# An antibody Fv modelled against a Coprobacillaceae helix-turn-helix regulator

The target was a helix-turn-helix transcriptional regulator from Coprobacillaceae, possibly a single domain of it: MSSKKLPLITLRKTRLKNNLRQKDIAYVLGCTTQYYSQLERGINVLSYDYATRLALMFNTTPDELFFEEYKKVYIKM

The starting antibody Fv had these sequences: VH: QVQLQESGPGLVKPSQTLSLTCTVSGYSIYSFYRWNWIRQHPGKGLEWIGYIFAGVLIRYNPSLKSRVTISRDTSKNQFSLKLSSVTAADTAVYYCARSSSSDYYWGQGTLVTVSS VL: DVVMTQSPLSLPVTLGQPASISCRSSQSVLNEDGNPRLEWFQQRPGQSPRLLIYGVSNRYSGVPDRFSGSGSGTDFTLKISRVEAEDVGVYYCYQKGYDYYTFGQGTKLEIK

Computed backbone of the complex, before any changes:
């Protein structure tokens, strides 16, 4: 089981719903477009710092933005 | 509820700088929205000037970018427009507006006349 | 440089009759996911603009169902099935497919 490769689908859908490119979010976060793309694709691990900053930027919580995808991968009910 | 209100001088002399402020209540200008300036010419209709996104990312209409500056005042939850070297062609009603994917909140607009 | 061209620019219509407004973009207005970022606005006399249609064909909340949008590629249409007195105003198409946004020239709808 690979816990390191978790595509962040809700984040991607939220970005696209808001008509934003990956480079737009990367600019606001102060990171490279490649680094942000790797977060969205699950290549880079999402830190709590970035989870919090992204959630605040979208006027929501880290739970609403990320938890359901993490829950599906890590917790079997 | 979000409300936007434009303010600034209604009359500007040619070659001077047009300066307007949009005061935002109900939401932070650092919210993940676009905070736009849009103007309406009496005979030419609506023109998008630019926006500030999330308080940090600024984009301008290519036709105006050499003369336009959009900025913010964090302490007052305001964003502003400066348009330099104005002529009579810049006479318009100026609106500020908050936008997202499919949602808009407009100010009431303010007329700016460029005249000697 | 995307140019949005509307026709007609003036549209006198008899009350209760249909109206149709055309909007043509000089190039594609698709976003990253391939969806056209084309909107229609209505501006009644003395009022701020109001969103009618987004994403080519989706009515915004509170917009009557007599308004409909359609189109693909670079050609888009706003239709009003039965014009009412409150529909008087100027209609704009608007592209958001780029990092700059463009209005059409506007179409003034009047009751004759």
């Amino acid at each position: 089981m690979s816990s390191k490769k978790l595509p962040l689908i809700t984040l991607r859908k939220t970005r696209l719903k808001n008509n934003l490119r990956q480079k737009d979010i990367a600019y606001v976060l102060g990171c490279t477009t490649q680094y942000y793309s790797q977060l969205e694709r699950g290549i880079n691990v999402l830190s709590y710092d970035y989870a919090t900053r992204l959630a605040l930027m979208f006027n929501t919580t880290p739970d609403e933005l990320f938890f359901e995808e993490y829950k599906k991968v890590y917790i079997k009910m | 509820q979000v409300q936007l209100q434009e303010s600034g001088p209604g009359l500007v002399k040619p070659s001077q700088t047009l300066s307007l402020t949009c005061t935002v209540s109900g939401y932070s200008i650092y919210s993940f929205y676009r905070w736009n300036w849009i103007r309406q010419h009496p005979g030419k209709g609506l023109e998008w000037i630019g926006y500030i996104f999330a308080g940090v990312l600024i984009r301008y209409n290519p036709s105006l970018k050499s003369r336009v500056t959009i900025s913010r005042d964090t302490s007052k939850n305001q964003f502003s427009l400066k348009l330099s070297s104005v002529t009579a062609a810049d006479t318009a009603v100026y609106y500020c507006a908050r936008s997202s994917s499919s949602d808009y909140y407009w100010g009431q607009g303010t007329l700016v006349t460029v005249s000697s | 440089d995307v140019v949005m061209t509307q026709s007609p620019l003036s549209l006198p219509v008899t009350l209760g009759q249909p109206a149709s407004i055309s909007c043509r973009s000089s190039q594609s207005v698709l976003n990253e996911d391939g969806n056209p970022r084309l909107e229609w606005f209505q501006q009644r006399p003395g009022q701020s603009p109001r969103l009618l249609i987004y994403g080519v064909s989706n009515r915004y909340s509170g917009v009557p169902d007599r308004f409909s949008g359609s189109g693909s590629g670079t050609d888009f249409t706003l239709k009003i099935s039965r014009v009412e007195a409150e529909d008087v105003g100027v209609y704009y198409c608007y592209q958001k497919g780029y990092d700059y946004y463009t209005f059409g020239q506007g179409t003034k709808l009047e009751i004759k």

Residues are numbered sequentially along each chain, with no antibody numbering scheme. The site on the target comprised helical residues from Arg12 to Asn18, a loop of Asn19, Leu20 and Arg21, a helical face bearing Asp24, Tyr27 and Val28, and the stretch from Leu56 to Asn59. At the outset, the heavy chain covered the hydrophobic side chains, while the light chain formed salt bridges with target Arg15 and Arg21.

All structures and effects on binding described here are computed estimates, and none was measured. Each design was made from, and compared with, the best one so far, called the incumbent.

1. Replacing heavy-chain Arg34, in CDR-H1, with Phe greatly increased predicted affinity. The arginine had hydrogen-bonded to the backbone of target Asn18 and Asn19, whereas the ring lay against target Asn18 and Leu20. Beside a leucine, a nonpolar ring probably suited better than a charge that is costly to strip of water. Light-chain Arg37 lost its bond to the target Leu16 backbone, but heavy-chain Ser101 gained a backbone hydrogen bond with target Asn18, and light-chain Asp33 a salt bridge with target Arg12. This design became the incumbent.

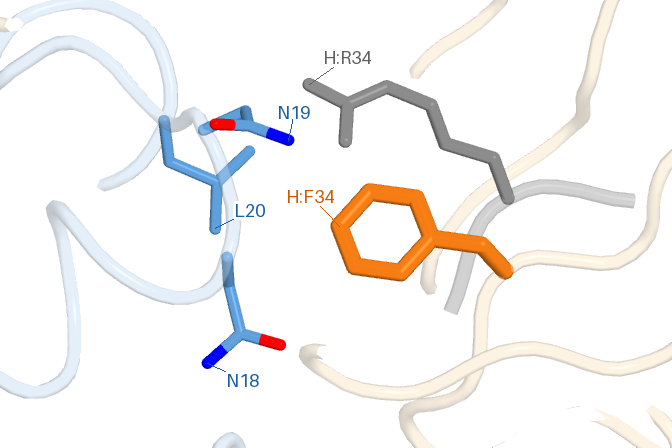
Heavy-chain Arg34 to Phe beside target Asn18, Asn19 and Leu20, with the old side chain in gray, the new one in orange and target residues in blue. Here and below, any dashes link polar atoms that lie close in one sampled model; the description keeps to bonds found in a majority of the models.

2. With light-chain Arg37 to Phe, in CDR-L1, the design ranked worse and was set aside. The arginine had hydrogen-bonded to target Asn19 and the backbone of target Lys17. Phenylalanine touched both residues and target Leu16, but could donate no such bonds. The link from heavy-chain Ser101 to target Asn18 also disappeared, so the cost may have come partly from the surroundings.

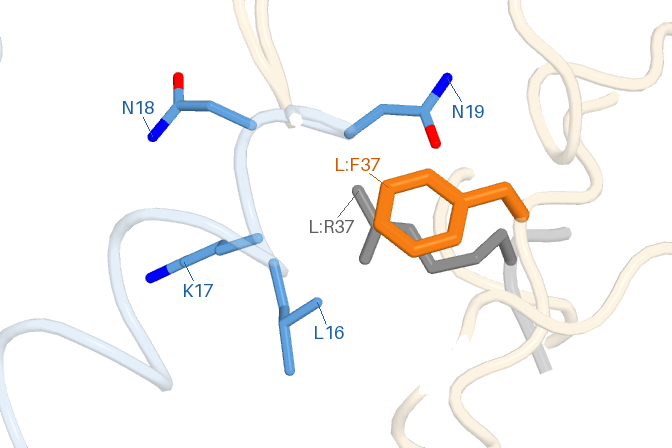
Light-chain Arg37 to Phe, with target Leu16, Lys17, Asn18 and Asn19.

3. Heavy-chain Ser100 to Gly, in CDR-H3, was predicted to diminish binding sharply. Serine had only grazed target Asn18 and Asn59, and glycine made no lasting contact; heavy-chain Ala54 also left target Val28. Such small losses hardly explained the result, although glycine may have loosened the loop. The incumbent stayed.

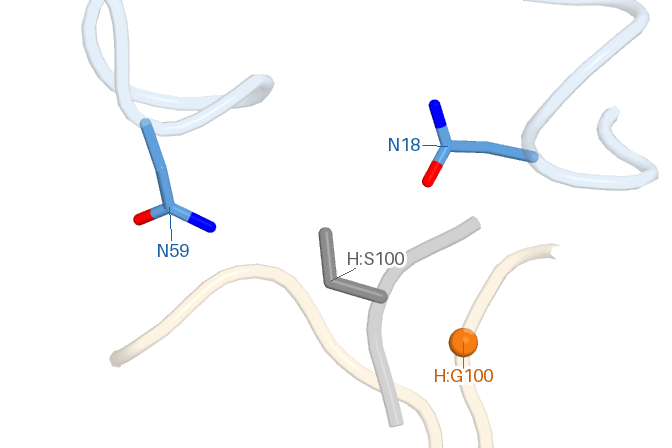
Heavy-chain Ser100 to Gly, with target Asn18 and Asn59.

4. The pair heavy-chain Phe32 to Gly and light-chain Asn35 to Asp ranked higher, and both were carried forward. Heavy-chain position 32, in CDR-H1, gave up its ring's contact with target Leu56 and Met57 but kept a backbone hydrogen bond to target Asn59. Light-chain position 35, in CDR-L1, stayed clear of the target throughout. Heavy-chain Leu57 gained contact with target Tyr27, while heavy-chain Ala54 lost target Val28. The contacts offered no clear explanation, and neither replacement could be credited alone.

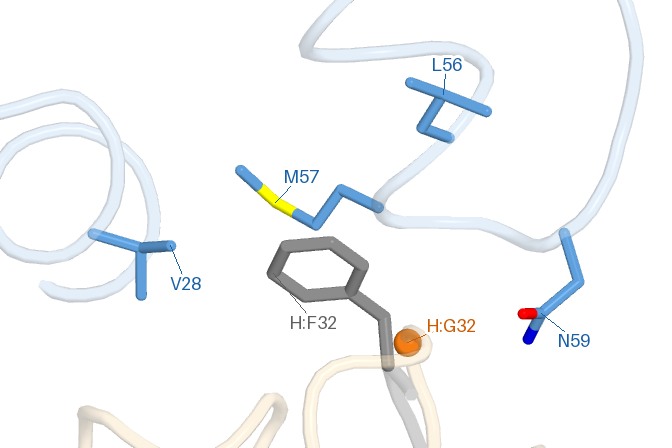
Heavy-chain Phe32 to Gly, with target Val28, Leu56, Met57 and Asn59.

5. Three heavy-chain replacements, Ser31 to Leu, Arg59 to Lys and Ser100 to Leu, together raised predicted affinity and gave a new incumbent. In CDR-H1, position 31 traded a glancing contact with target Asn59 for equally light ones with target Leu56 and Met57. In CDR-H2, lysine kept the arginine's salt bridge to target Asp24 and its closeness to the like charge of target Arg21. In CDR-H3, leucine reached target Phe58, a plausible hydrophobic gain over a serine that had brushed target Asn18. Heavy-chain Tyr27 and Tyr33 now hydrogen-bonded to target Asn59 in place of heavy-chain Gly32, and light-chain Tyr101 met target Asn19. Each replacement's share remained unknown.

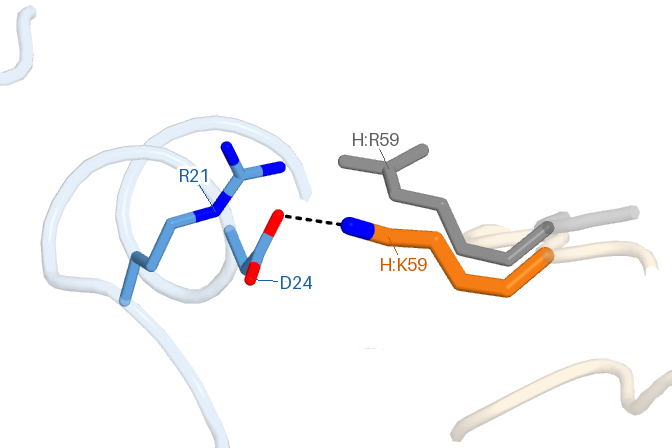
Heavy-chain Arg59 to Lys, with target Arg21 and Asp24.

6. Heavy-chain Ser102 to Asp, combined with light-chain Tyr98 to Arg, left the ranking essentially unchanged. Neither position, in CDR-H3 and CDR-L3 respectively, engaged the target before or after, so the new charges had no partners there. The pair was not kept.

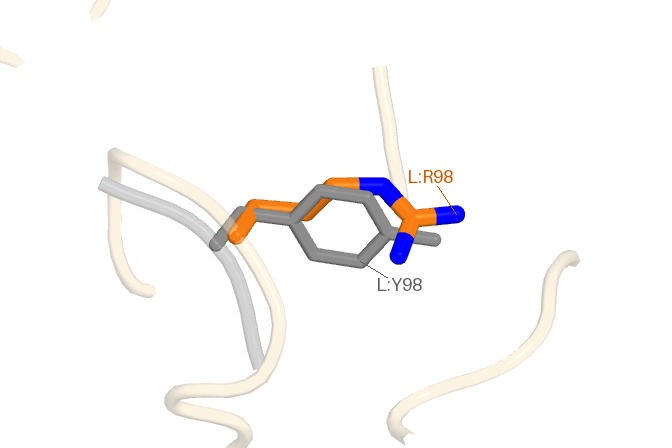
Light-chain Tyr98 to Arg, with no target residue close enough to be drawn.

7. Predicted affinity fell steeply when heavy-chain Leu57, in CDR-H2, became Pro. Leucine had spanned target Asp24 and Tyr27, but proline reached only the tyrosine. Heavy-chain Val56 picked up target Asp24, while heavy-chain Phe53 lost target Val28. Proline's short reach and constrained backbone probably disturbed the loop's fit against this helix, and leucine was retained.

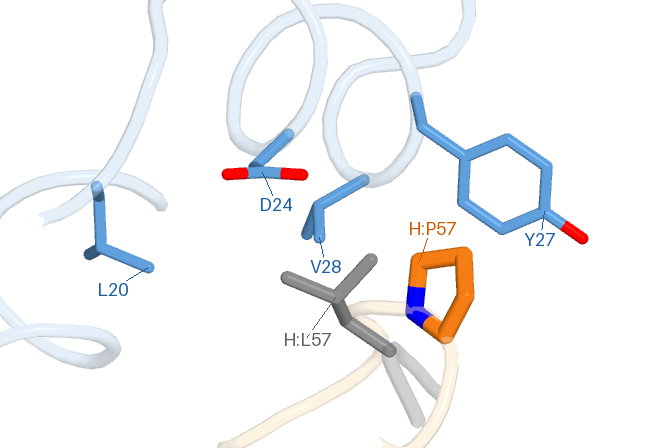
Heavy-chain Leu57 to Pro, with target Leu20, Asp24, Tyr27 and Val28.

8. Light-chain Tyr98 to Arg on its own ranked about level with the incumbent and was not adopted. As in design 6, neither side chain held a contact with the target.

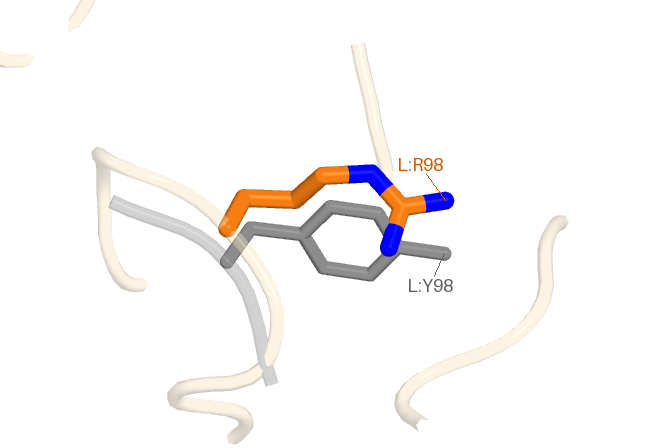
Light-chain Tyr98 to Arg, without any target residue in drawing range.

9. Heavy-chain Gly55 to Leu made no appreciable difference to predicted affinity. This CDR-H2 position stayed off the target, although neighbouring heavy-chain Ala54 and Val56 gained contacts with target Val28 and Tyr27 respectively. These additions brought no evident benefit, and glycine remained.

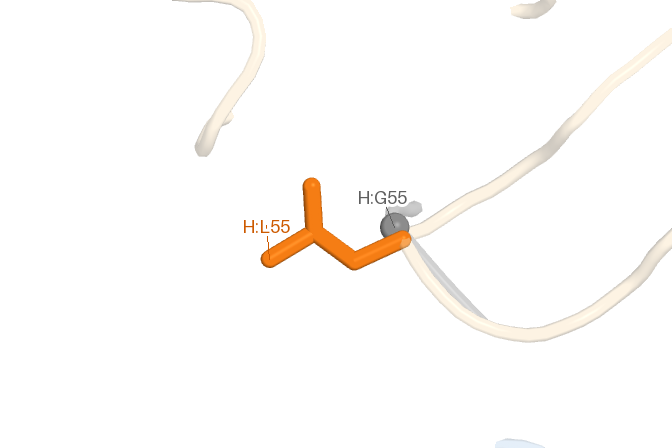
Heavy-chain Gly55 to Leu, with no target residue near enough to show.

10. Light-chain Arg37 to Phe, now made in the newer incumbent, ranked about the same and was not kept. The ring again exchanged hydrogen bonds for packing at target Lys17 and Asn19, and light-chain Glu32 lost its salt bridge to target Arg15. This time, however, heavy-chain Ser101 gained a hydrogen bond to target Asn18, and light-chain Asn31 one to the target Leu16 backbone. These may have compensated; the contrast with design 2 suggested that the arginine's value depended on context.

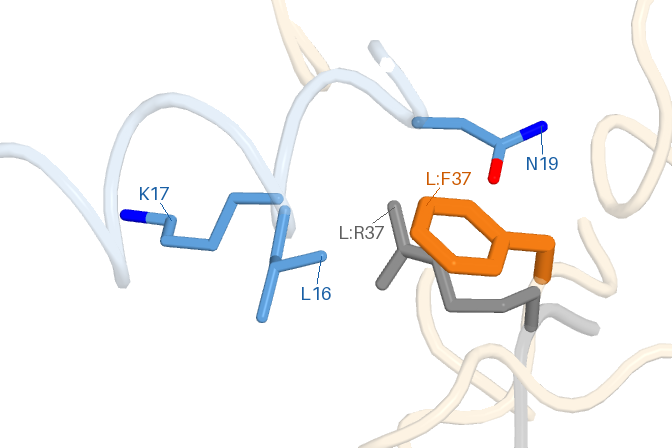
Light-chain Arg37 to Phe, with target Leu16, Lys17 and Asn19.

11. Shortening light-chain Leu30 to Val had a neutral predicted effect on binding. Neither residue at this CDR-L1 position engaged the target, and the incumbent stood.

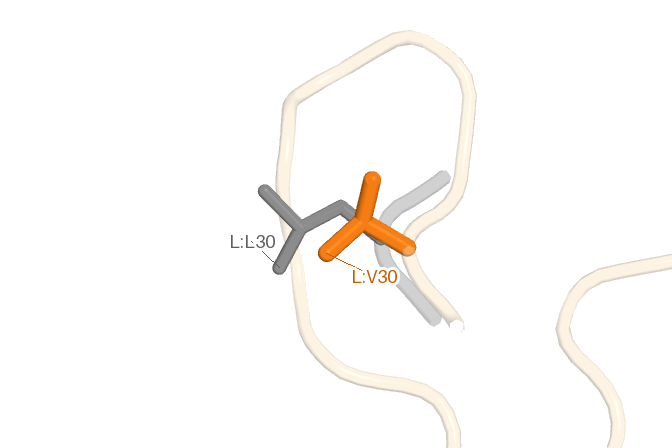
Light-chain Leu30 to Val, with no target residue close enough to appear.

12. Together, heavy-chain Gly55 to Leu and light-chain Tyr98 to Arg ranked neither clearly higher nor lower, just as each had separately. Both positions remained out of contact, the neighbouring gains of design 9 recurred, and the pair was dropped.

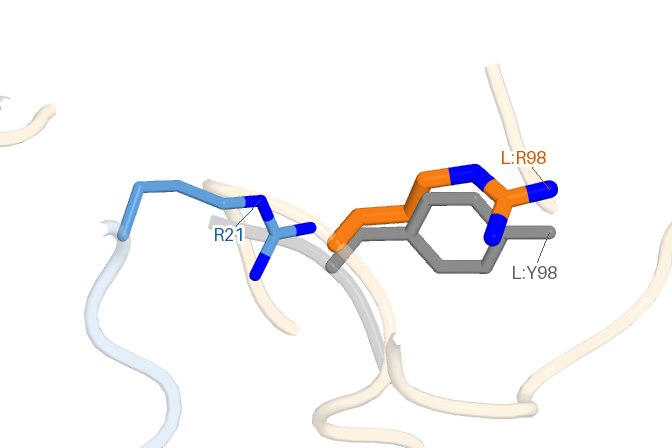
Light-chain Tyr98 to Arg, with target Arg21.

13. Heavy-chain Tyr51 to Lys with heavy-chain Leu57 to Trp, both in CDR-H2, ranked far worse and was discarded. Position 51 lost its faint contact with target Leu20. Tryptophan reached that leucine while still covering target Asp24 and Tyr27, but the salt bridge between heavy-chain Lys59 and target Asp24 broke. The bulky ring may have crowded it, or the new lysine may have been unfavourable near a hydrophobic patch; the design could not separate these causes.

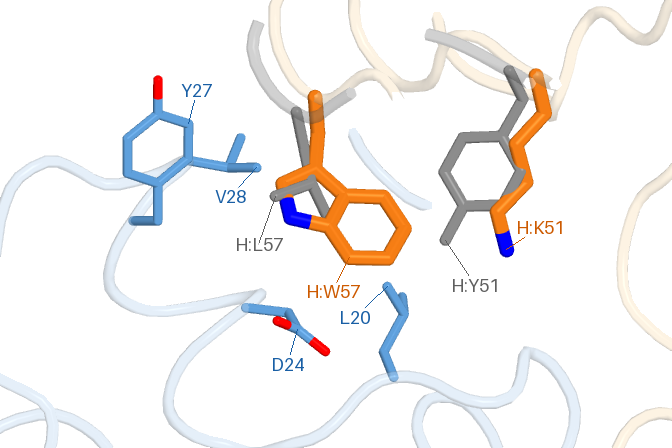
Heavy-chain Leu57 to Trp and Tyr51 to Lys, with target Leu20, Asp24, Tyr27 and Val28.

14. With heavy-chain Phe34 to Leu, heavy-chain Leu57 to Ser and light-chain Asp33 to Thr, predicted affinity was much lower. The new leucine only skimmed target Leu20 and lost target Asn18. Serine hydrogen-bonded to target Asp24 but abandoned target Tyr27, and heavy-chain Lys59 lost its salt bridge. Threonine, in CDR-L1, still touched target Leu16, but neither it nor light-chain Glu32 paired with target Arg12. Both hydrophobic cover and charge pairing had thinned, so no single replacement could be blamed, and none was kept.

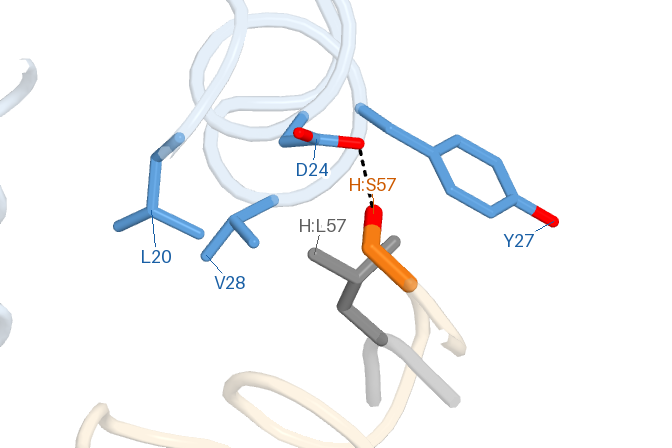
Heavy-chain Leu57 to Ser, with target Leu20, Asp24, Tyr27 and Val28.

15. The ranking scarcely moved when heavy-chain Ser101, in CDR-H3, was replaced by Glu. The backbone hydrogen bond with target Asn18 survived, as might be expected of a main-chain interaction. Glutamate lay against target Lys17 without forming a salt bridge, and serine was retained.

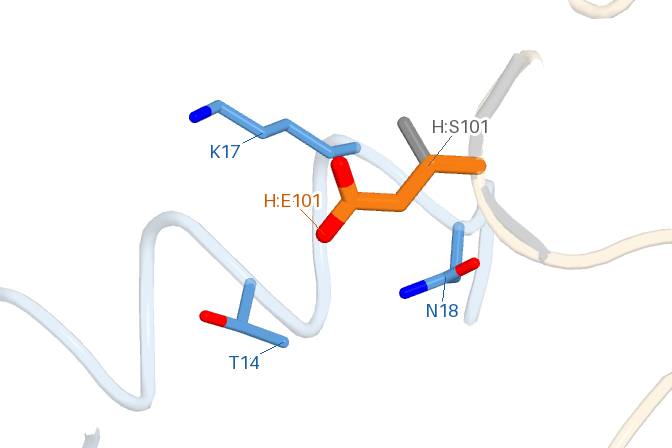
Heavy-chain Ser101 to Glu, with target Thr14, Lys17 and Asn18.

16. Heavy-chain Lys59 to Arg plus light-chain Asp33 to Lys decreased predicted affinity. The restored arginine kept the salt bridge to target Asp24. The new lysine still touched target Leu16, but it and light-chain Glu32 made no bridge to target Arg12, and light-chain Arg37 lost its bond to target Asn19. Reversing a charge beside a target arginine was the likelier cause, though it was not isolated. The incumbent held.

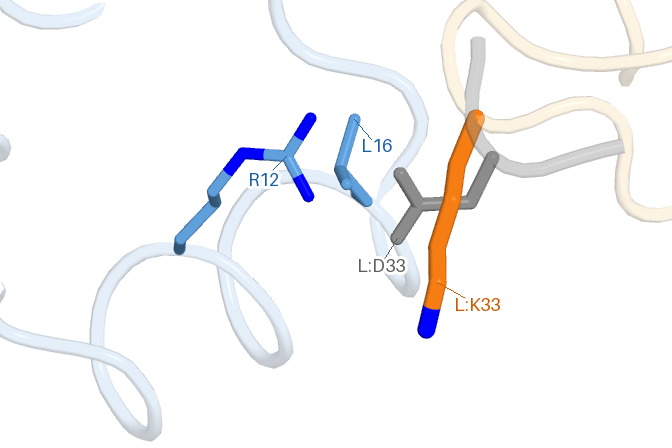
Light-chain Asp33 to Lys, with target Arg12 and Leu16.

Design 5 was the best overall, ranking far above the start with a confidently predicted interface. It carried heavy-chain Ser31 to Leu, Phe32 to Gly, Arg34 to Phe, Arg59 to Lys and Ser100 to Leu, and light-chain Asn35 to Asp.

Its sequences were: VH: QVQLQESGPGLVKPSQTLSLTCTVSGYSIYLGYFWNWIRQHPGKGLEWIGYIFAGVLIKYNPSLKSRVTISRDTSKNQFSLKLSSVTAADTAVYYCARSLSSDYYWGQGTLVTVSS VL: DVVMTQSPLSLPVTLGQPASISCRSSQSVLNEDGDPRLEWFQQRPGQSPRLLIYGVSNRYSGVPDRFSGSGSGTDFTLKISRVEAEDVGVYYCYQKGYDYYTFGQGTKLEIK

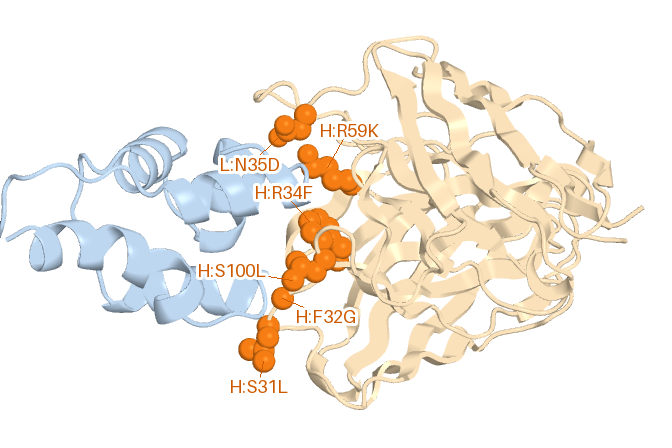
The final complex, with the target in pale blue, the binder in pale orange and the side chains that differ from the start as orange spheres.

The predictions favoured a hydrophobic heavy-chain centre with matched charges around it. The clearest preference was for Phe over Arg at heavy-chain position 34, against target Asn18 and Leu20. Heavy-chain Phe53, Val56 and Leu57 covered target Leu20, Tyr27, Val28 and Met57, and a medium-sized aliphatic residue at position 57 fared best. Heavy-chain Leu100 met target Phe58, while heavy-chain Tyr27 and Tyr33 supplied hydrogen bonds to target Asn59.

Around this centre, the favoured arrangement placed acids at light-chain positions 32, 33 and 99 for target Arg12, Arg15 and Arg21, and a base at heavy-chain position 59 for target Asp24. Arg was the safer choice at light-chain position 37, facing target Lys17 and Asn19. The predictions argued against Gly at heavy-chain position 100 and Pro at heavy-chain position 57 and, less directly, against Trp or Ser at the latter or removing the acid at light-chain position 33. Replacements made solely at positions out of contact with the target offered no predicted gain.